Researcher: The target is a DUF2092 domain-containing protein from Hyphomicrobiales: MLGLLFGAIGLLVAGAPTPAAAQPPAGARADIVDPAAVAAFERMSSYVAGLKTFEIKATYSFDILARNHQTITIDGAGRYLAKRPDRLFADVENDLFGRQYIYDGKTLTVVSKGEKYFAQVAVPATIRETLAEAAAKFAIEIPMADLFDLGTPHSPIHRLQSAFSAGRSEVDGVEADHWAFRTADRDWQVWIRTGDRPVPLKFTLVDRAQPTHPRYSVTLSWIERADIPDSDFTFVPSAEQRRIEIMRIGAAEKGK

The starting binder is a nanobody: EVQLVESGGGLVQPGGSLTLSCAASGSTELLTVDAWYRQAPGKKRELVAGITTDGSRRYMDSVKGRFTISRDNAKNSVYLQMNSLRAEDTAVYYCAAGYGGLSLEDLPYWGQGTLVTVSS

Predicted structure:
Amino acid sequence: MLGLLFGAIGLLVAGAPTPAAAQPPAGARADIVDPAAVAAFERMSSYVAGLKTFEIKATYSFDILARNHQTITIDGAGRYLAKRPDRLFADVENDLFGRQYIYDGKTLTVVSKGEKYFAQVAVPATIRETLAEAAAKFAIEIPMADLFDLGTPHSPIHRLQSAFSAGRSEVDGVEADHWAFRTADRDWQVWIRTGDRPVPLKFTLVDRAQPTHPRYSVTLSWIERADIPDSDFTFVPSAEQRRIEIMRIGAAEKGK
Amino acid sequence: EVQLVESGGGLVQPGGSLTLSCAASGSTELLTVDAWYRQAPGKKRELVAGITTDGSRRYMDSVKGRFTISRDNAKNSVYLQMNSLRAEDTAVYYCAAGYGGLSLEDLPYWGQGTLVTVSS
């Protein structure tokens, strides 16, 4: 007769209406910024900011809005190389497109892998300045760019509305602490490796500014490198690749 | 695999109107943006107008109020209504489609182009 007891309990719980449309969420707690979550994020930030060279292999997924307005998740993979202060490489691929981003200390090259195009813009002499200028002046968003804001005044840690522990976790067999954060219209989570090398192993973001609340997720595999040769940050176009121009944001077509 | 085919280009007098069409075929369900670009002789290819899946629209400043981009999902087609045409609107017009944004690197699919000539 065990099935009758469990069935009756399940039916009683399932009947309650959700009053979300007519009232403030009942039982919602006020936001909290737990100092332990801030300290964990800052410890990770200091460690990552101290890395001169690193390689990351990543798997990621993101949501798009299909033509019928169905939310579709797209999976992909990425590989990232960095040598501070002035070398960056990113190679990303998913079912929709593939791109490379190559920074050699003077020039940022963006490659469209399937269409055999590349664009080049002159950029500042550091990774962080280049990421900022690429976004502000050219609308070029380099994946994982936020890693280079860690340990700086531009870190999201300075804008937290909520921060708390989501407990102990594991990412691909590696032990991690799981932290939840909120800034403005973004909810995000970081899984930080336990121990004396606290790197982010996983990151998720939900964009609440968009009606569909699209989700981004990335799992990171950190590869320690003693050095990475400058030739890994050099772009040489093939005979099949064509240069295109990227227009500056706010470069008006006025005054012709 | 996506194919785009423009139509509707031609010769038109200043102050006239023209409608460009872009028919898409193939695996188009996941495209998030459509755009019209143009290239005049000796000039860079430039964004004219763009539309996203959610219906948001963007125009270059010199065509605002004169040009309208629209999309018909049932016909899998994008249109550019061009009114009050000027000589400087003379160009080859390209439709493009892609993912995320309206910059050239966001747009992997392009049509062959259709010529618009605005002249007396």
């Amino acid at each position: 007769m065990l099935g009758l007891l469990f069935g009756a309990i399940g039916l009683l719980v399932a009947g309650a209406p959700t009053p979300a449309a007519a009232q403030p969420p009942a039982g919602a707690r006020a936001d909290i910024v737990d100092p332990a979550a801030v300290a964990a994020f800052e410890r990770m930030s200091s460690y990552v900011a101290g890395l001169k060279t690193f390689e990351i292999k990543a798997t990621y997924s993101f949501d798009i809005l299909a033509r019928n307005h169905q939310t579709i998740t797209i999976d992909g993979a990425g590989r990232y190389l960095a040598k501070r202060p002035d070398r960056l490489f990113a190679d990303v691929e998913n079912d929709l497109f593939g791109r490379q981003y190559i920074y050699d200390g003077k020039t940022l090259t963006v490659v469209s892998k399937g269409e055999k195009y590349f664009a080049q813009v002159a950029v500042p002499a550091t990774i962080r300045e280049t990421l900022a200028e690429a976004a502000a002046k050219f609308a070029i968003e380099i994946p994982m760019a936020d890693l280079f804001d860690l340990g700086t005044p531009h870190s999201p840690i300075h804008r937290l509305q909520s921060a708390f522990s989501a407990g102990r976790s594991e990412v691909d067999g590696v032990e991690a602490d799981h932290w939840a954060f909120r800034t403005a219209d973004r909810d995000w989570q970081v899984w930080i490796r336990t121990g004396d090398r606290p790197v982010p192993l996983k990151f998720t973001l939900v964009d609440r500014a968009q009606p569909t609340h699209p989700r981004y997720s990335v799992t990171l595999s950190w590869i320690e490198r003693a050095d990475i040769p400058d030739s890994d940050f050099t772009f040489v176009p093939s005979a099949e690749q064509r240069r295109i121009e990227i227009m500056r944001i706010g470069a008006a077509e006025k005054g012709k | 695999e996506v194919q785009l085919v423009e139509s509707g280009g031609g010769l038109v007098q200043p102050g006239g109107s023209l409608t460009l069409s872009c028919a898409a075929s193939g695996s188009t369900e996941l495209l998030t943006v459509d755009a019209w670009y143009r290239q005049a002789p000796g000039k860079k290819r430039e964004l004219v107008a763009g539309i996203t899946t959610d219906g948001s629209r963007r125009y270059m400043d010199s065509v605002k109020g004169r040009f309208t981009i629209s999309r018909d999902n049932a016909k899998n087609s994008v249109y550019l209504q061009m009114n009050s045409l000027r000589a400087e609107d003379t160009a080859v017009y390209y439709c493009a489609a892609g993912y995320g944004g309206l910059s050239l690197e966001d747009l992997p699919y392009w049509g062959q182009g259709t010529l618009v000539t605005v002249s007396s």

Where do they meet?

Modeller: Numbering each chain sequentially, target Arg67 hydrogen-bonds with the CDR1 backbone and forms a salt bridge with binder Asp34. Binder Leu30, Thr32 and Tyr99 cover a hydrophobic patch of target Ile64, Ile72, Leu96 and Phe97. In CDR3, Glu105 and Asp106 engage target Arg99. All structures and binding effects here are computed, not measured in a laboratory.

Researcher: What does T28E/L31D/D34E do?

Modeller: Predicted binding is greatly reduced. All three original residues touch target Arg67, Thr28 only faintly. Acids might seem suited to an arginine, but this variant has no reliable pose to explain the loss.

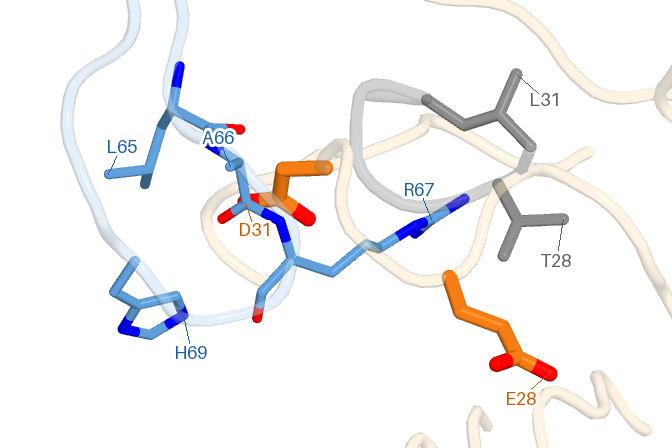
L31D and T28E laid onto the earlier pose near target Arg67 and His69, with old side chains gray, new ones orange and target residues blue. Throughout, dashed lines are the polar contacts of just the one model drawn; the text follows the consensus of the predictions, so the two can differ.

Researcher: And L30T/L31Y/Y99H?

Modeller: It is predicted to be very harmful. Binder Leu30 and Tyr99 normally cover the hydrophobic patch, while Leu31 rests against target Arg67. More polar residues may suit that patch poorly, though the new contacts are uncertain.

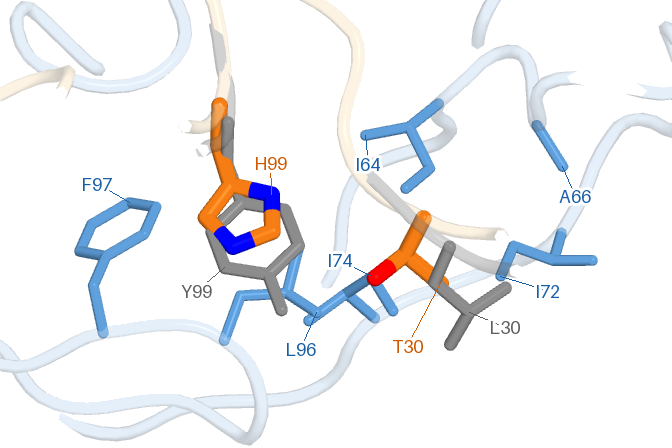
L30T and Y99H near target Ile64, Ile72, Leu96 and Phe97.

Researcher: What about L31V/T32E/E105L?

Modeller: The modelled interface deteriorates. The original residues contact target Arg67, Ile64 and Arg99, respectively. A charge beside Ile64 could be costly, but without a dependable pose that remains a guess.

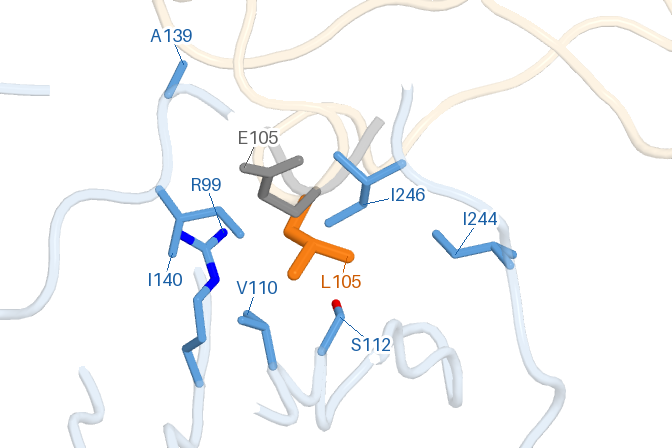
E105L near target Arg99, Val110 and Ile246.

Researcher: How does E29D/L30Y/D34W fare?

Modeller: Predicted binding falls sharply. Tryptophan cannot keep binder Asp34's salt bridge to target Arg67, and tyrosine may crowd the patch that binder Leu30 fits. The variant cannot be placed reliably, so neither cause is established.

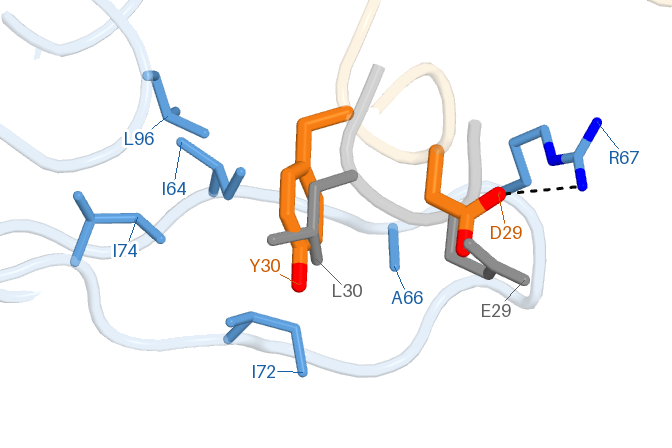
L30Y and E29D near target Ile64, Arg67 and Ile72.

Researcher: And T32L/D34M/E105D?

Modeller: This variant is predicted to be very harmful too. It alters residues touching target Ile64 and Arg99 and removes the acid paired with Arg67. Losing that pairing is a plausible cause, although the new arrangement is unresolved.

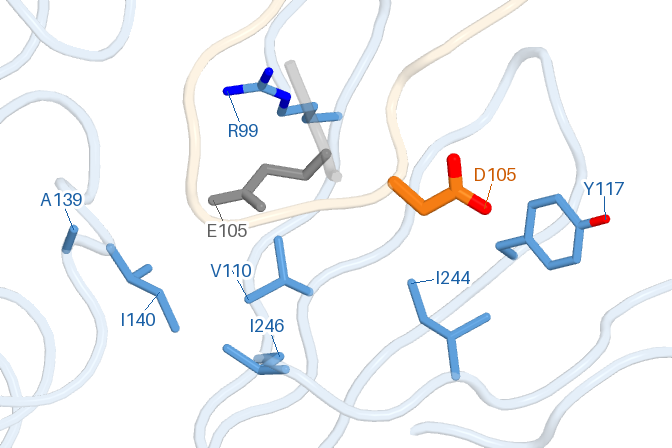
E105D near target Arg99, Val110 and Tyr117.

Researcher: What happens with E29L/D54Y/S56N?

Modeller: The modelled interface improves greatly, making this the best design so far. In CDR2, Asp54 only grazes target Leu65, whereas Tyr54 lies against Leu65, Gln210, Pro211 and Thr212, hydrogen-bonding to the last. Binder Asn56 bonds to target Gln210, where serine has no steady partner. Binder Leu29 keeps the backbone bond to target Arg67 and adds packing against Asn68. The pose shifts, and framework Asn73 bonds to target His69. Tyrosine's broad ring and hydroxyl seem suited to this partly polar surface, but the mutations share the credit.

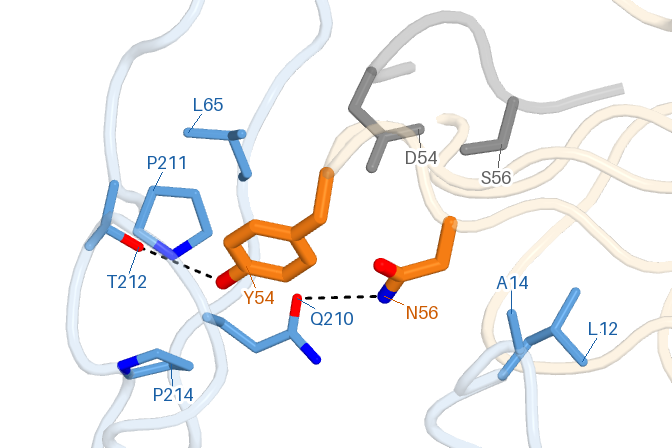
D54Y and S56N near target Leu65, Gln210, Pro211 and Thr212.

Researcher: Building on that, what about D34G/T52L/R57K?

Modeller: Predicted binding is greatly reduced. Binder Leu52 gains contact with target Gly10 and Glu141, but Gly34 and Lys57 in the binder have no steady partners. As the pose shifts, binder Leu29 loses its bond to target Arg67, and binder Leu30 leaves target Ile64. The missing salt bridge may unsettle CDR1.

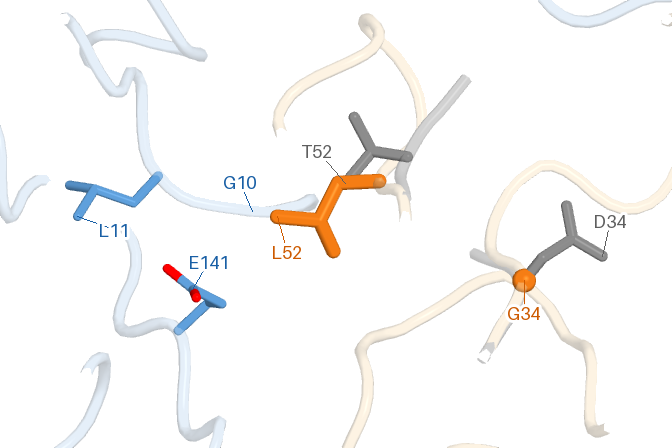
T52L and D34G near target Gly10, Leu11 and Glu141, with the old binder laid onto the new pose.

Researcher: And L29I/T52S/E105F?

Modeller: It is predicted to be helpful and becomes the best design so far. Binder Glu105 packs only against target Val110 in the preceding pose. After a shift, Phe105 nestles among target Arg99, Val110, Val111, Ser112, Tyr117, Phe118, Ala119 and Ile246, with a backbone hydrogen bond to Arg99. A ring probably suits this largely hydrophobic strand surface better than an acid. Binder Ile29 also adds packing against target Arg67, and binder Ser52 meets target Leu12, so all three may contribute.

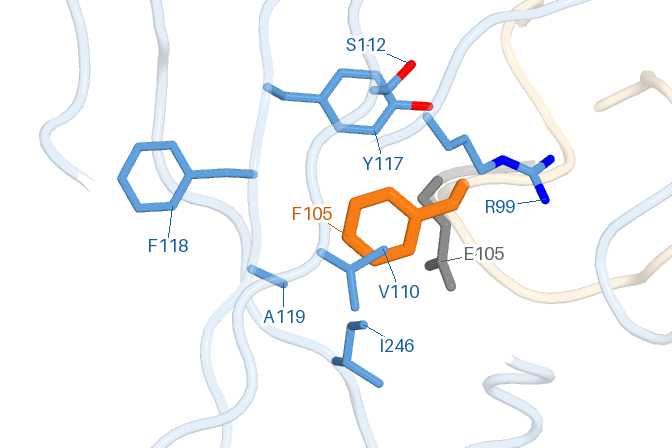
E105F among target Arg99, Val110, Tyr117 and Ile246.

Researcher: From there, what does S103K/L104K/F105Q do?

Modeller: The modelled interface deteriorates. Binder Lys103 reaches target Ala139, but binder Lys104 loses leucine's packing against target Ile244 and its backbone bond to Tyr117. Binder Gln105 keeps its backbone bond yet packs only against target Ile246. This stretch appears to need hydrophobic side chains.

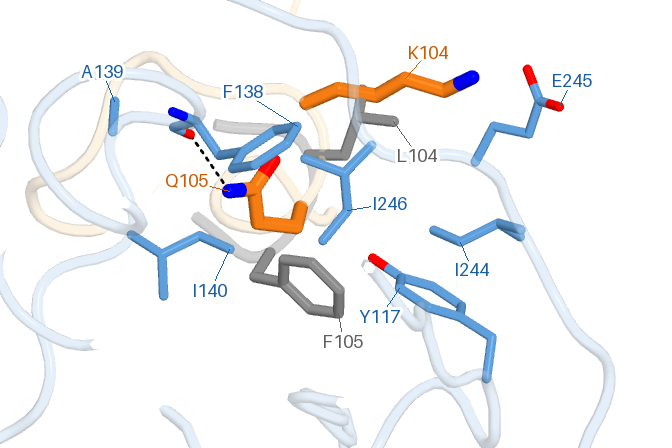
F105Q and L104K near target Tyr117, Ile244 and Ile246.

Researcher: How about N56S/Y99R/L104I?

Modeller: Predicted binding is reduced. Binder Ser56 touches target Leu12 instead of bonding to Gln210. The binder's new Arg99 bonds to target Leu96's backbone but abandons Phe97, and binder Ile104 loses target Tyr117 and Ile244. Binder Leu30 and Tyr54 also lose contacts, so the damage may be spread out.

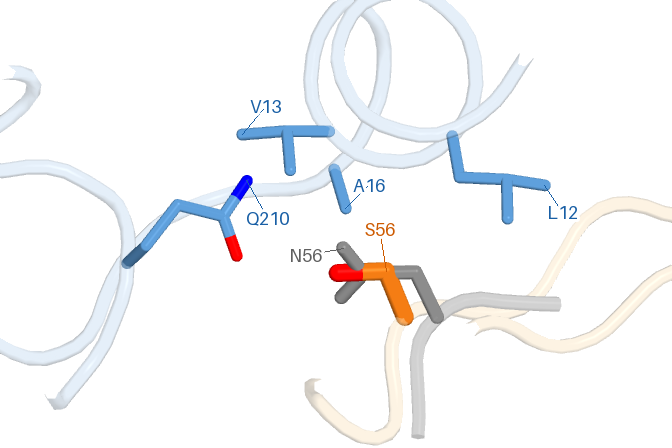
N56S near target Leu12 and Gln210.

Researcher: And L30Y/G100S/L102Y?

Modeller: That combination is predicted to be harmful. In a shifted pose, binder Tyr30 keeps target Ile72 and Leu96 but loses Ile64. Binder Ser100 meets target Gly10, and binder Tyr102 trades target Leu12 for Ala14. Target Arg67 gains a bond to binder Thr28 and loses one to framework Asn76. Leucine may fit position 30 better, though no variant isolates it.

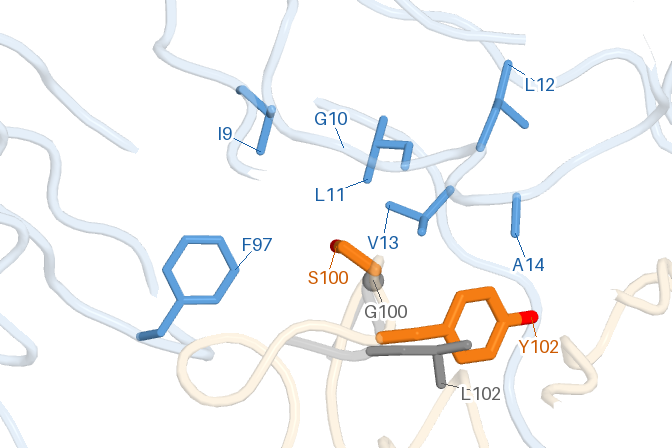
G100S and L102Y near target Gly10, Leu12 and Ala14.

Researcher: What comes of I29L/Y99R/F105L?

Modeller: Predicted binding drops. Binder Leu29 stops packing against target Arg67, and arginine at binder position 99 again misses target Phe97. Binder Leu105 touches target Val110, Tyr117, Ile244 and Ile246 but covers less of the strands than phenylalanine, suggesting that hydrophobicity alone is insufficient.

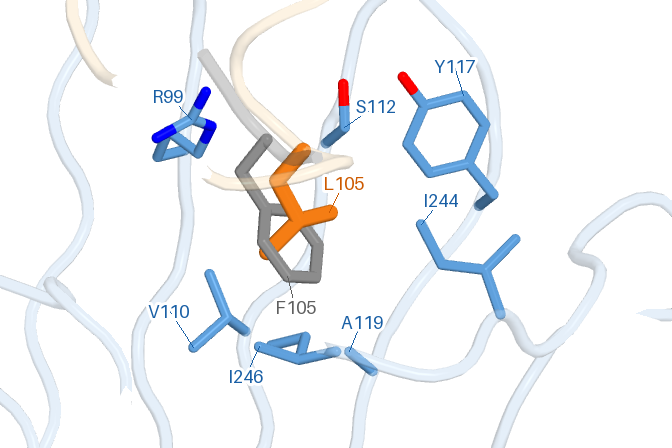
F105L near target Val110, Tyr117, Ile244 and Ile246.

Researcher: What about R58I/S103R/F105W?

Modeller: The modelled interface deteriorates. Binder Ile58 meets target Ala14, but binder Arg103 brings positive charge close to target Arg99. Binder Trp105 retains only target Val110 and Ile246, and binder Leu104 loses its backbone bond to target Tyr117. Repulsion, an oversized ring or both could be responsible.

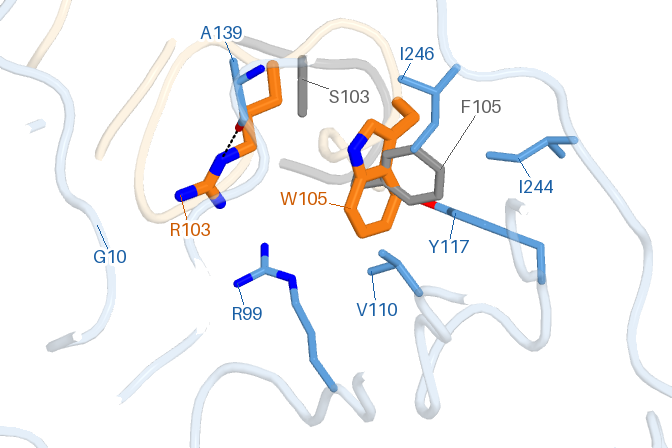
F105W and S103R near target Arg99, Val110 and Ile246, with the old binder laid onto the new pose.

Researcher: And T53F/N56V/A97Y?

Modeller: It is predicted to be very harmful. Binder Thr53 hydrogen-bonds to target Leu65's backbone, whereas phenylalanine merely brushes that residue. Binder Val56 loses the bond to target Gln210. Binder Tyr97 now leans on target Arg67, but the pose shifts and binder Ile29, Leu30 and Leu31 all lose packing. The added bulk may displace CDR1.

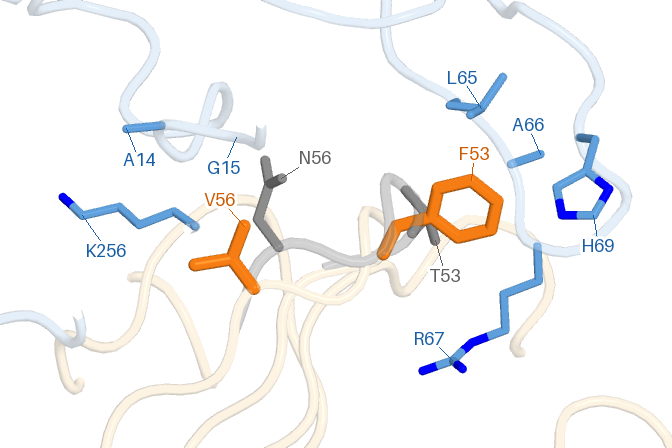
T53F and N56V near target Leu65, Arg67 and His69.

Researcher: Which design is best overall?

Modeller: The one combining E29I/T52S/D54Y/S56N/E105F, whose predicted binding is greatly improved over the start, with a confidently modelled interface: EVQLVESGGGLVQPGGSLTLSCAASGSTILLTVDAWYRQAPGKKRELVAGISTYGNRRYMDSVKGRFTISRDNAKNSVYLQMNSLRAEDTAVYYCAAGYGGLSLFDLPYWGQGTLVTVSS

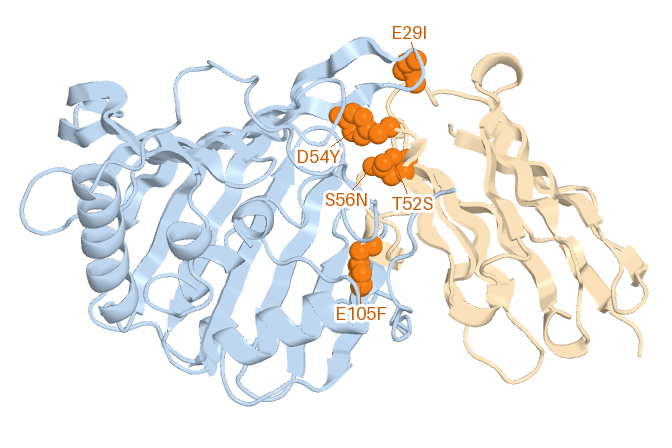
The whole final complex, with the target pale blue, the binder pale orange and side chains differing from the start as orange spheres.

Researcher: What does this target want from a binder?

Modeller: Because the mutations come in groups, individual preferences are inferred. In CDR1, the predictions favor Asp34 paired with target Arg67, backbone bonds to that arginine from Ile29 and Leu31, and Leu30 on the hydrophobic patch. In CDR2, they favor a small Ser52 and hydrogen-bonding side chains: Thr53 for target Leu65, Tyr54 for target Thr212 and Asn56 for target Gln210.

In CDR3, they favor Tyr99 against target Leu96 and Phe97, Leu104 against target Ile244, and a phenylalanine-sized ring at 105 on the target's strands. Binder Asp106 pairs with target Arg99, though it is never varied.

In the binder, the predictions argue against replacing Asp34, putting large rings at 30 or 53, adding positive charge at 99, 103 or 104, and making 105 polar, smaller or bulkier.